# Substitutions in a minibinder against interleukin-4

The target is interleukin-4 from Clupeocephala: MRTFLLLVLTLVPVSESKLKIDEILLMEIIQSVNGILNGKGEKMDLDQFIPDIYETGHYSKKTLCQAGMALKGKIPSRSHLQRQLNAYAAYTGTGNCSVSTSGECTMKEFLEKTKACCHYLYSAQRT

The starting minibinder is: QFKNLSDEEKESIYNQLYIIFRYFMHQIKEAMVSDEESEEFFEEFEEEAYEEFEEFAEEFLNQ

Predicted starting complex, target first:
């Protein structure tokens, strides 16, 4: 398996990507959320409640890290969405993503706001 | 010694591997996809590659 990683790293052409890795991760989160909301992707109980981390309307890398924390235990740890949020938080180096809100929202509302946060962050990084 | 990682250390290493995996999948997508047929082929390839990646990561982190 170590040989596989070395082979992949040596066989991939050295060329500039059109997108940086954090932009790729944001797009993938958006796609996973869209798939869940369409019913074509991962299945999820959209009516369950989750902490409303977006209640202040503030979107940031920290807010997405908190989104990944809020989802833990509510969706499978190996789900694409959970993996993508964990990876984004790890890449951006965000510390202390603890969730401390007084309110809740539905999972549907949470996912819609998570997508909006990703769009905002994607736009901000391309400046 | 190197095989007795804490859960937190395993999660950190997994995330690094996952980031590398997604970067390569994106590069392959850009090289392969030019129309709807090739996009559908890539999506099937990617799901198979993801399953293989998960098996690799589990073996690597639990060795």
């Amino acid at each position: 398996m170590r040989t596989f990683l070395l082979l992949v790293l040596t066989l991939v052409p050295v060329s500039e990507s059109k997108l940086k890795i954090d932009e790729i991760l944001l797009m993938e989160i958006i796609q996973s959320v869209n798939g869940i909301l369409n019913g074509k992707g991962e299945k999820m109980d959209l009516d369950q409640f989750i902490p409303d981390i977006y209640e202040t309307g503030h979107y940031s890398k920290k807010t997405l890290c908190q989104a990944g924390m809020a989802l833990k235990g509510k969706i499978p740890s190996r789900s694409h969405l959970q993996r993508q949020l964990n990876a984004y938080a790890a890449y951006t180096g965000t510390g202390n993503c603890s969730v401390s809100t007084s309110g809740e929202c539905t999972m549907k509302e949470f996912l819609e706001k998570t997508k909006a946060c990703c769009h905002y962050l994607y736009s901000a990084q391309r400046t | 010694q190197f095989k007795n990682l804490s859960d937190e250390e395993k999660e950190s290493i997994y995330n690094q591997l996952y980031i590398i995996f997604r970067y390569f999948m994106h590069q392959i997508k850009e090289a392969m996809v030019s129309d709807e047929e090739s996009e559908e082929f890539f999506e099937e390839f990617e799901e198979e590659a993801y399953e293989e990646f998960e098996e690799f990561a589990e073996e690597f982190l639990n060795q």

All structures and binding outcomes here are computed rather than measured.

## 1. E11K, E54K and F56M

Binder Glu11 and Glu54 form salt bridges with target Lys72 and Arg83, respectively, while binder Phe56 rests against target Leu5. The mutant is predicted to bind far more weakly than the start and cannot be placed reliably. Charge repulsion is a plausible cause, though the three effects cannot be separated.

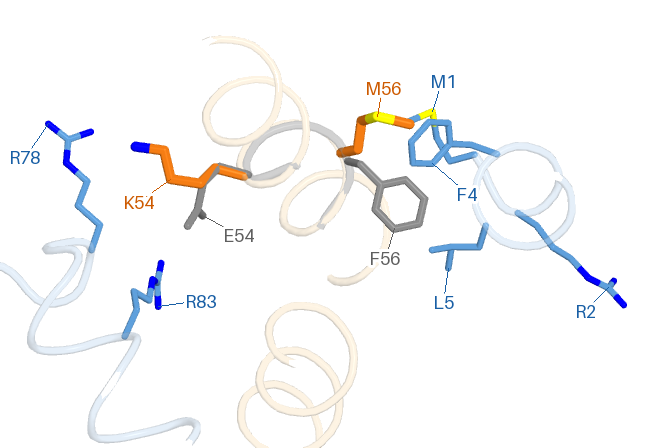
F56M and E54K overlaid on the earlier pose near target Leu5, Arg78 and Arg83, with old side chains gray, new ones orange and target residues blue. In every panel, a dashed line is a polar contact in that particular model; only those that persist from model to model count as bonds in the text.

## 2. Q27N

Gln27, on the binder's first helix, only grazes target Ser17. Shortening it tightens predicted binding, and this mutant becomes the working design. Asn27 brushes target Val14, Ser15 and Ser17. The benefit may be indirect: binder Arg22 now meets target Leu25, and binder Glu47 hydrogen-bonds to target His80.

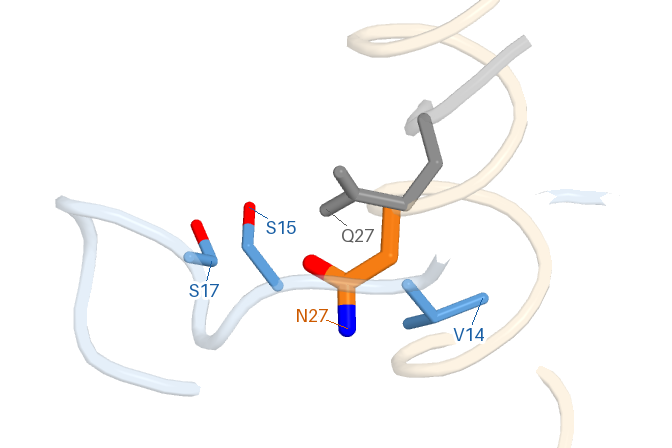
Q27N beside target Val14, Ser15 and Ser17.

## 3. F56W

In the working design, Phe56 on the second helix has no lasting contact with the target. The tryptophan mutant is predicted to bind more tightly and is kept. Trp56 finds no consistent partner either, and binder Arg22 loses its packing with target Leu25, so the contacts do not explain the gain.

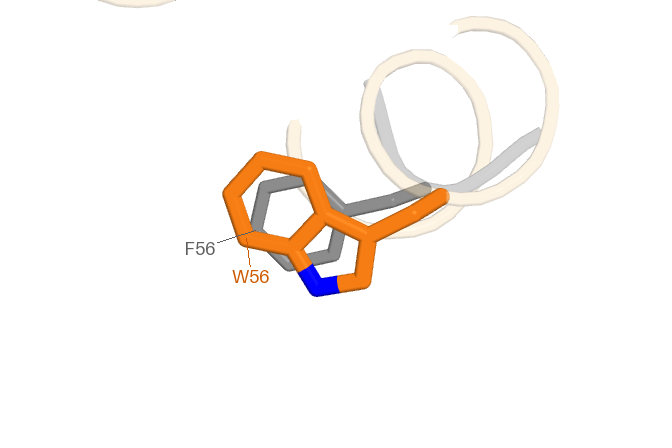
F56W, with no target residue close enough to draw.

## 4. E47L and Y50L

Binder Glu47 hydrogen-bonds to target His80, while binder Tyr50 lies against that histidine and bonds to the backbone of target Arg78. With two leucines, predicted binding is much weaker, and no dependable arrangement emerges. Leucine side chains cannot make either hydrogen bond, which may account for the loss.

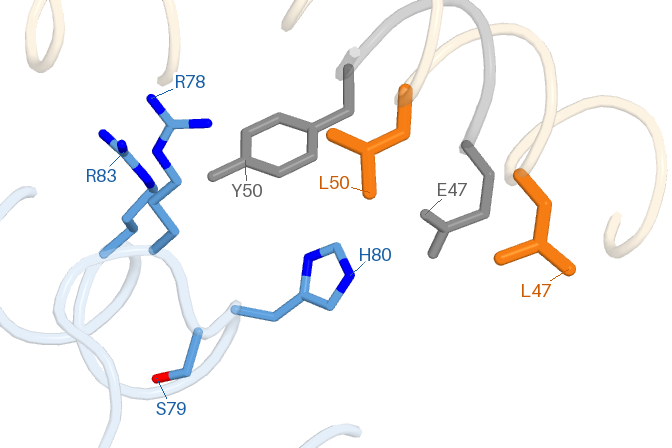
E47L and Y50L near target Arg78, His80 and Arg83.

## 5. Y18L and E52D

Binder Tyr18 lies across target Arg83, Gln84 and Ala87, and binder Glu52 touches target Arg2. This mutant is predicted to bind far more weakly, with its position left uncertain. Leucine may cover the patch less well than a flat ring, but the shorter acid could also contribute.

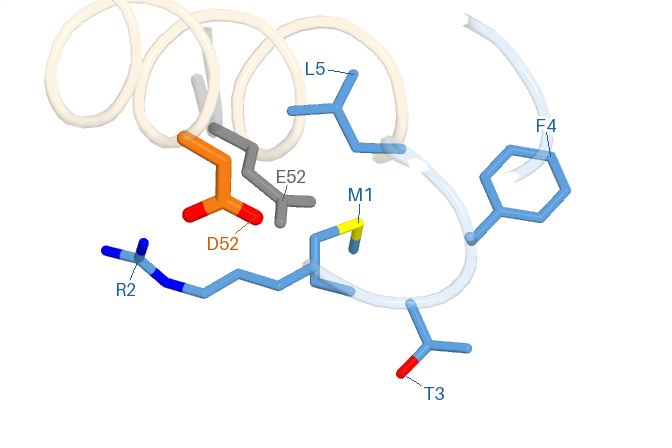
E52D beside the target's Met1 to Leu5.

## 6. H26E

Binder His26 hydrogen-bonds to target Ser17 and leans on target Ile24. Glutamate here greatly weakens predicted binding, leaving no trustworthy pose. It probably replaces the ring's packing poorly, and its charge may be unwelcome near target Glu28.

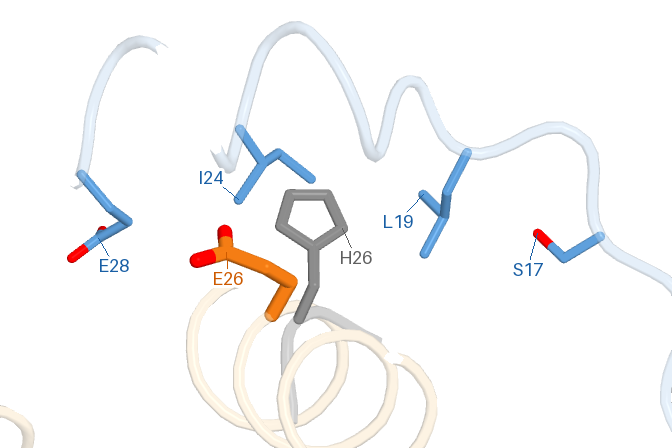
H26E among target Ser17, Leu19, Ile24 and Glu28.

## 7. E54M

Binder Glu54 forms salt bridges with target Arg78 and Arg83 in the working design. The methionine mutant is predicted to bind much more weakly, and its placement is unresolved. Methionine offers similar reach without a charge, suggesting that these arginines need an acidic partner.

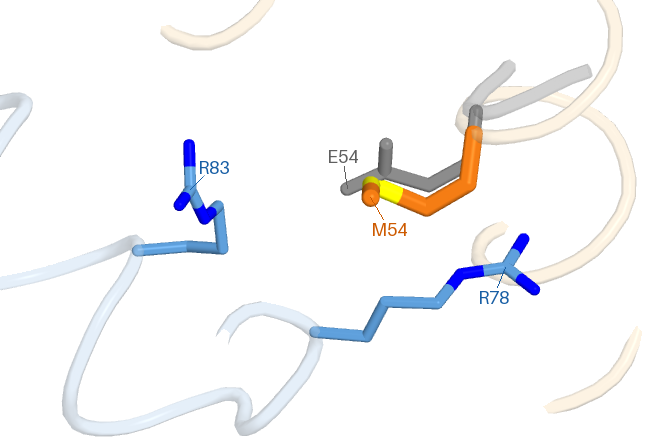
E54M beside target Arg78 and Arg83.

## 8. Y18F and I28V

Binder Tyr18 covers target Arg83, Gln84 and Ala87, while binder Ile28 touches target Val12. Together the substitutions tighten predicted binding, and both enter the working design.

Phe18 and Val28 keep the same partners, so the tyrosine hydroxyl appears dispensable. Binder Glu30 gains a hydrogen bond to target Ser17, while binder Glu47 and Tyr50 lose theirs. That trade does not clearly explain the gain, and neither substitution can claim it alone.

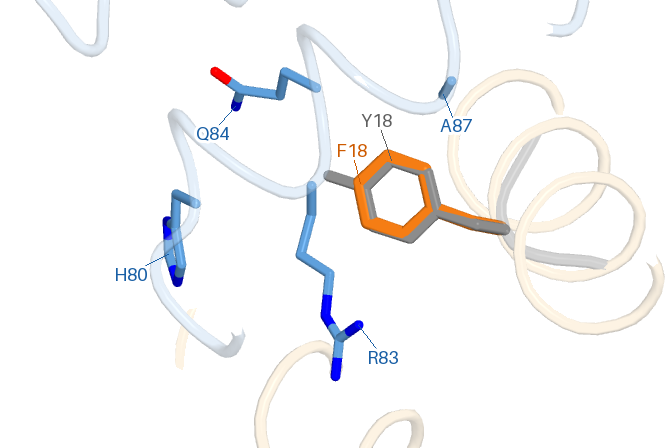
Y18F near target His80, Arg83, Gln84 and Ala87.

## 9. F24I, F41D and E54M

Binder Phe24 sits against target Val8, Leu9 and Val14, binder Phe41 has no regular partner, and binder Glu54 pairs with target Arg83. The combination is predicted to bind far more weakly.

Ile24 touches target Val8 and Val12, Asp41 stays unengaged, and Met54 rests on target Arg78. Binder Glu11 switches from target Lys72 to Arg83, and binder Tyr14 and Asn27 lose hydrogen bonds. Given mutant 7, E54M is the leading suspect.

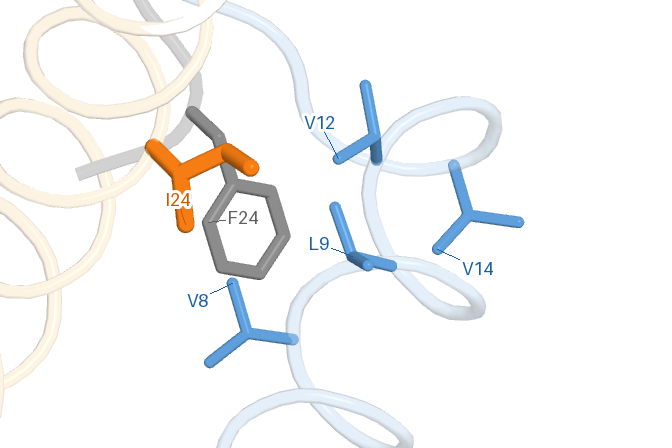
F24I near target Val8, Leu9, Val12 and Val14.

## 10. F24V, F45N and Q63R

Of these three binder residues, only Phe24 consistently meets the target, at Val8, Leu9 and Val14. Predicted binding is weaker for this mutant. Val24 retains only target Leu9, and although binder Tyr50 gains a hydrogen bond to target Gln84, binder Glu46 comes close to target Glu28. Either reduced packing or repulsion between those acids could be responsible.

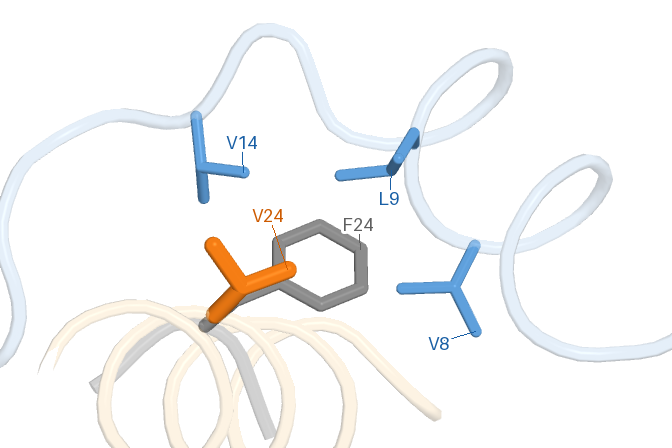
F24V near target Val8, Leu9 and Val14.

## 11. E11D, F18K and E54K

Binder Glu11 pairs with target Lys72, binder Phe18 covers target Arg83, Gln84 and Ala87, and binder Glu54 pairs with that same arginine. The mutant is predicted to bind much more weakly and has no settled pose. Two lysines beside an arginine probably create repulsion, on top of removing a ring and a salt bridge.

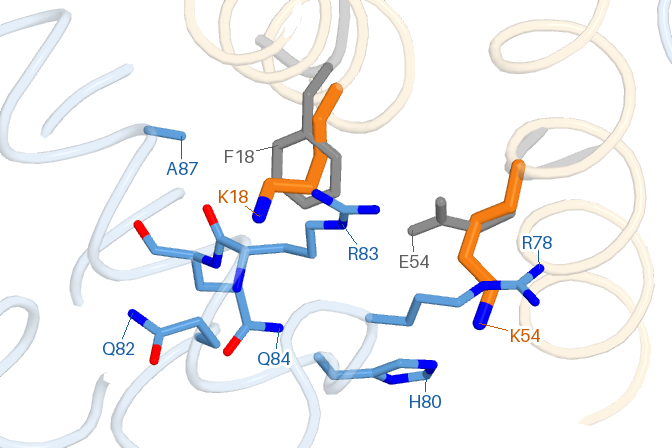
F18K and E54K overlaid on the earlier pose near target Arg78, Arg83, Gln84 and Ala87.

## 12. E48I

Glu48, on the binder's second helix, makes no persistent contact. Predicted binding is essentially unchanged with isoleucine, so the working design keeps glutamate. Ile48 merely skims target Met1, presumably burying too little surface to matter.

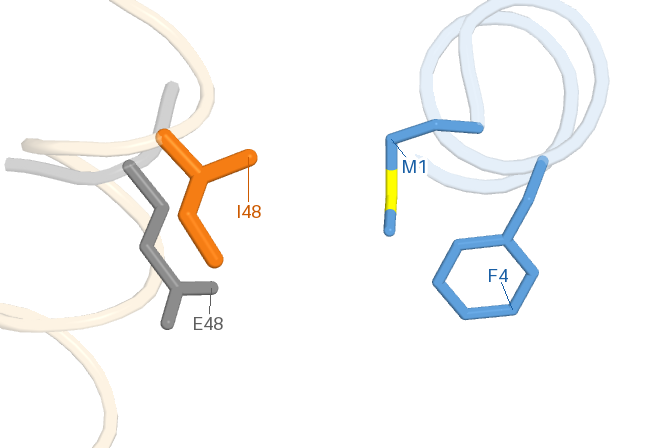
E48I near target Met1 and Phe4.

## 13. E54M

This substitution now comes in a design carrying Y18F and I28V, where binder Glu54 bridges only to target Arg83. Predicted binding is far weaker.

Met54 lies against target Arg78 and Arg83. Binder Glu11 leaves target Lys72 for Arg83 and Asn86, and binder Asn15 bonds to target Arg83, while binder Tyr14 and Tyr23 lose hydrogen bonds. Apparently, neither packing nor these rearranged polar contacts can replace the acid at position 54.

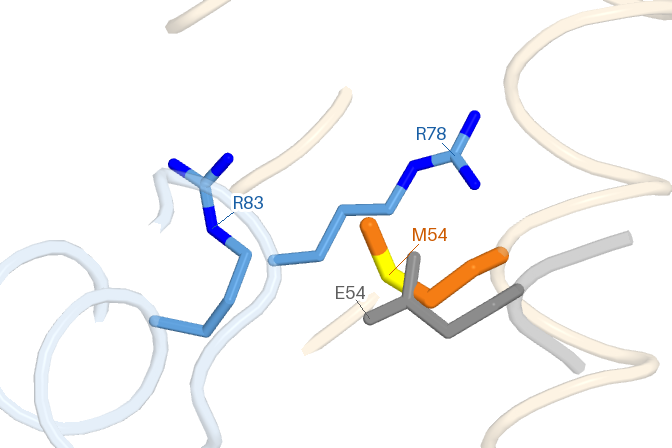
E54M with target Arg78 and Arg83.

## 14. Y14W and Y23R

Binder Tyr14 touches and hydrogen-bonds to target Arg83. Binder Tyr23 nestles against target Ser17, Ile21 and Ile24, bonding to the serine's backbone. The double mutant is predicted to bind far more weakly, with no reliable geometry. Arginine may suit the isoleucines poorly, or tryptophan may be too bulky for its site.

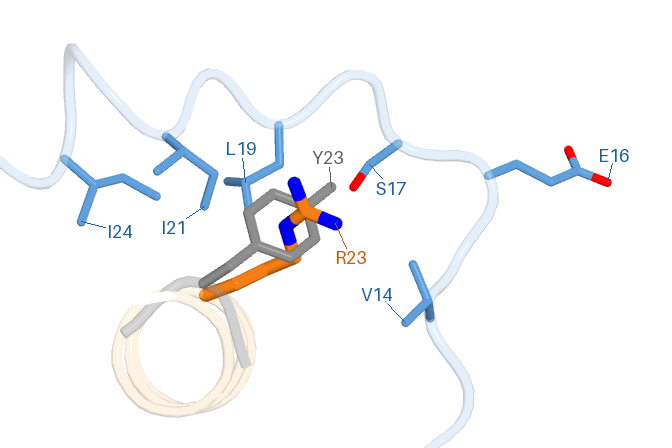
Y23R among target Ser17, Leu19, Ile21 and Ile24.

## 15. Y50S

Binder Tyr50 rests against target His80. With serine, the binder is predicted to bind more weakly. Ser50 holds no lasting contact, and binder Tyr14 loses its hydrogen bond to target Arg83. A small neutral side chain seems to give up the ring's packing without offering anything in exchange.

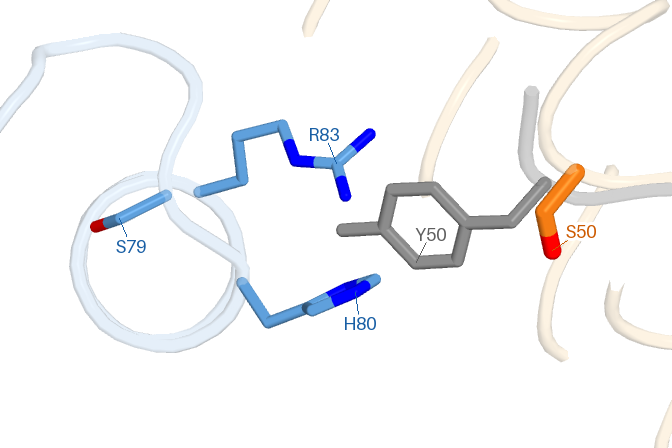
Y50S near target Ser79, His80 and Arg83.

## 16. I19L and E47D

Binder Ile19 fits among target Ile21, Ala87 and Tyr91, whereas binder Glu47 no longer has a steady partner. Predicted binding weakens sharply, and the complex cannot be modelled with confidence. Both substitutions are conservative, but this hydrophobic patch may be sensitive to side-chain branching. An effect of E47D cannot be excluded.

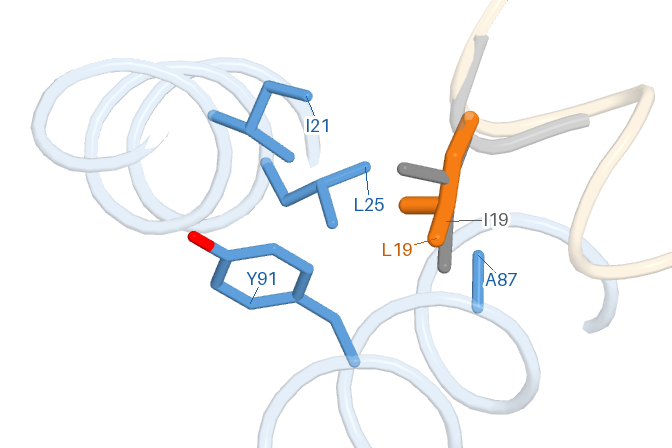
I19L among target Ile21, Leu25, Ala87 and Tyr91.

## 17. F24I, Y50D and E52A

Binder Phe24 contacts target Val8, Leu9 and Val14, binder Tyr50 contacts target His80, and binder Glu52 just reaches target Arg2 and Phe4. This mutant is predicted to bind more tightly and becomes the working design.

Asp50 forms a salt bridge with target Arg83, Ala52 settles against target Arg2, and Ile24 has no regular contact. Binder Glu54 adds a bridge to target Arg78 and packing with target Arg83, while binder Tyr14 and Glu30 lose hydrogen bonds. Unlike serine or leucine, aspartate offers a charge in exchange for the ring. That plausibly helps, though no mutant tests Y50D alone.

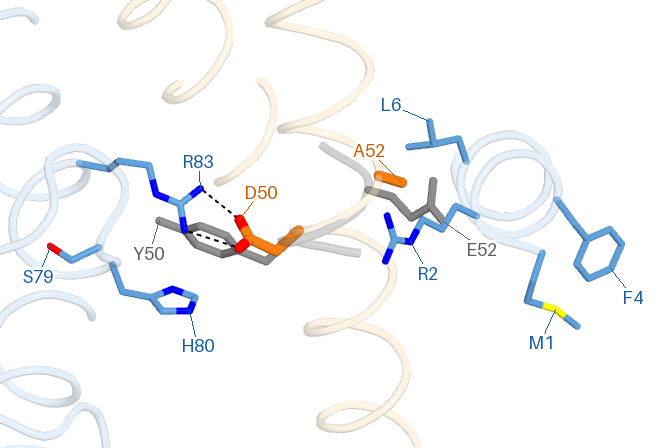
E52A and Y50D near target Arg2, Phe4, His80 and Arg83.

## 18. F2L and I20V

Neither Phe2, in a binder loop, nor Ile20, on its first helix, consistently touches the target. The mutant is predicted to bind about as tightly as the working design and is not adopted. Both new side chains also stay off the interface, which probably explains the lack of change.

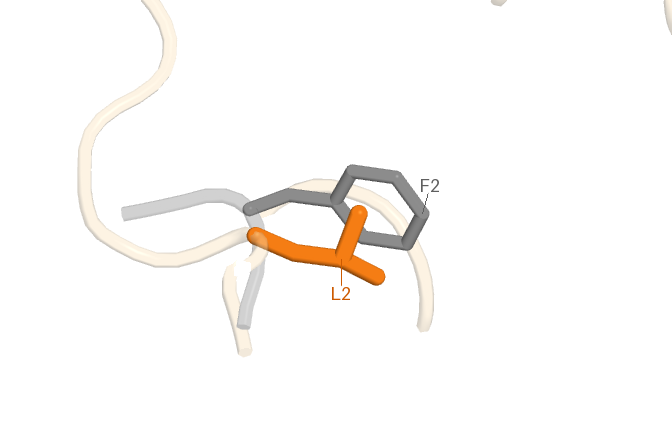
F2L, with no target residue within drawing distance.

## The final design and what the target favors

The best design is mutant 17, which carries Y18F, F24I, Q27N, I28V, Y50D, E52A and F56W. It is predicted to bind far more tightly than the start, with a confidently modelled interface.

Its sequence is: QFKNLSDEEKESIYNQLFIIFRYIMHNVKEAMVSDEESEEFFEEFEEEADEAFEEWAEEFLNQ

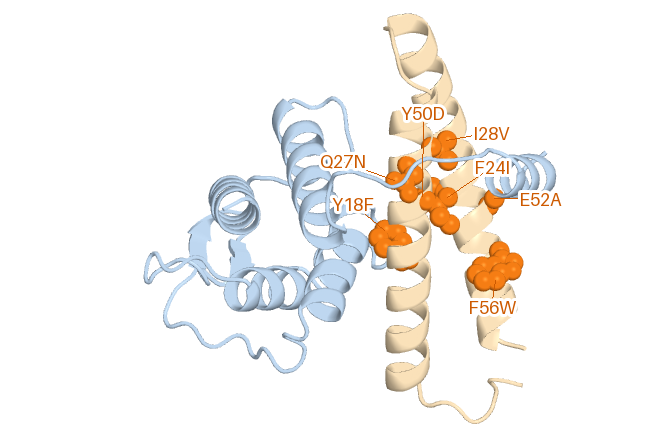
The final complex, with the target pale blue, the binder pale orange and side chains that differ from the start as orange spheres.

The predictions favor acids on the binder's second helix, facing the target's arginines. The evidence is strongest for Glu54, which bridges target Arg78 and Arg83. Binder Asp50 also pairs with target Arg83, while binder Glu55 pairs with target Arg2, against which binder Ala52 packs.

On the first helix, they favor rings and well-fitting hydrophobic side chains: Phe18 over target Arg83, Gln84 and Ala87, Ile19 among target Ile21, Ala87 and Tyr91, and Tyr23 and His26 against target Ser17 and Ile24. Of these four binder positions, only His26 is tested alone. Binder Tyr14 on target Arg83, binder Asn15 on target Asn86 and Ala90, and a salt bridge from binder Arg22 to target Glu28 complete this face.

The predictions argue against removing the acid at binder position 54, putting glutamate at 26 or placing serine at 50. Less directly, they discourage lysines near target Arg83 and replacing Ile19 or the rings at binder positions 18 and 23. Even a conservative substitution in that packed region deserves its own test.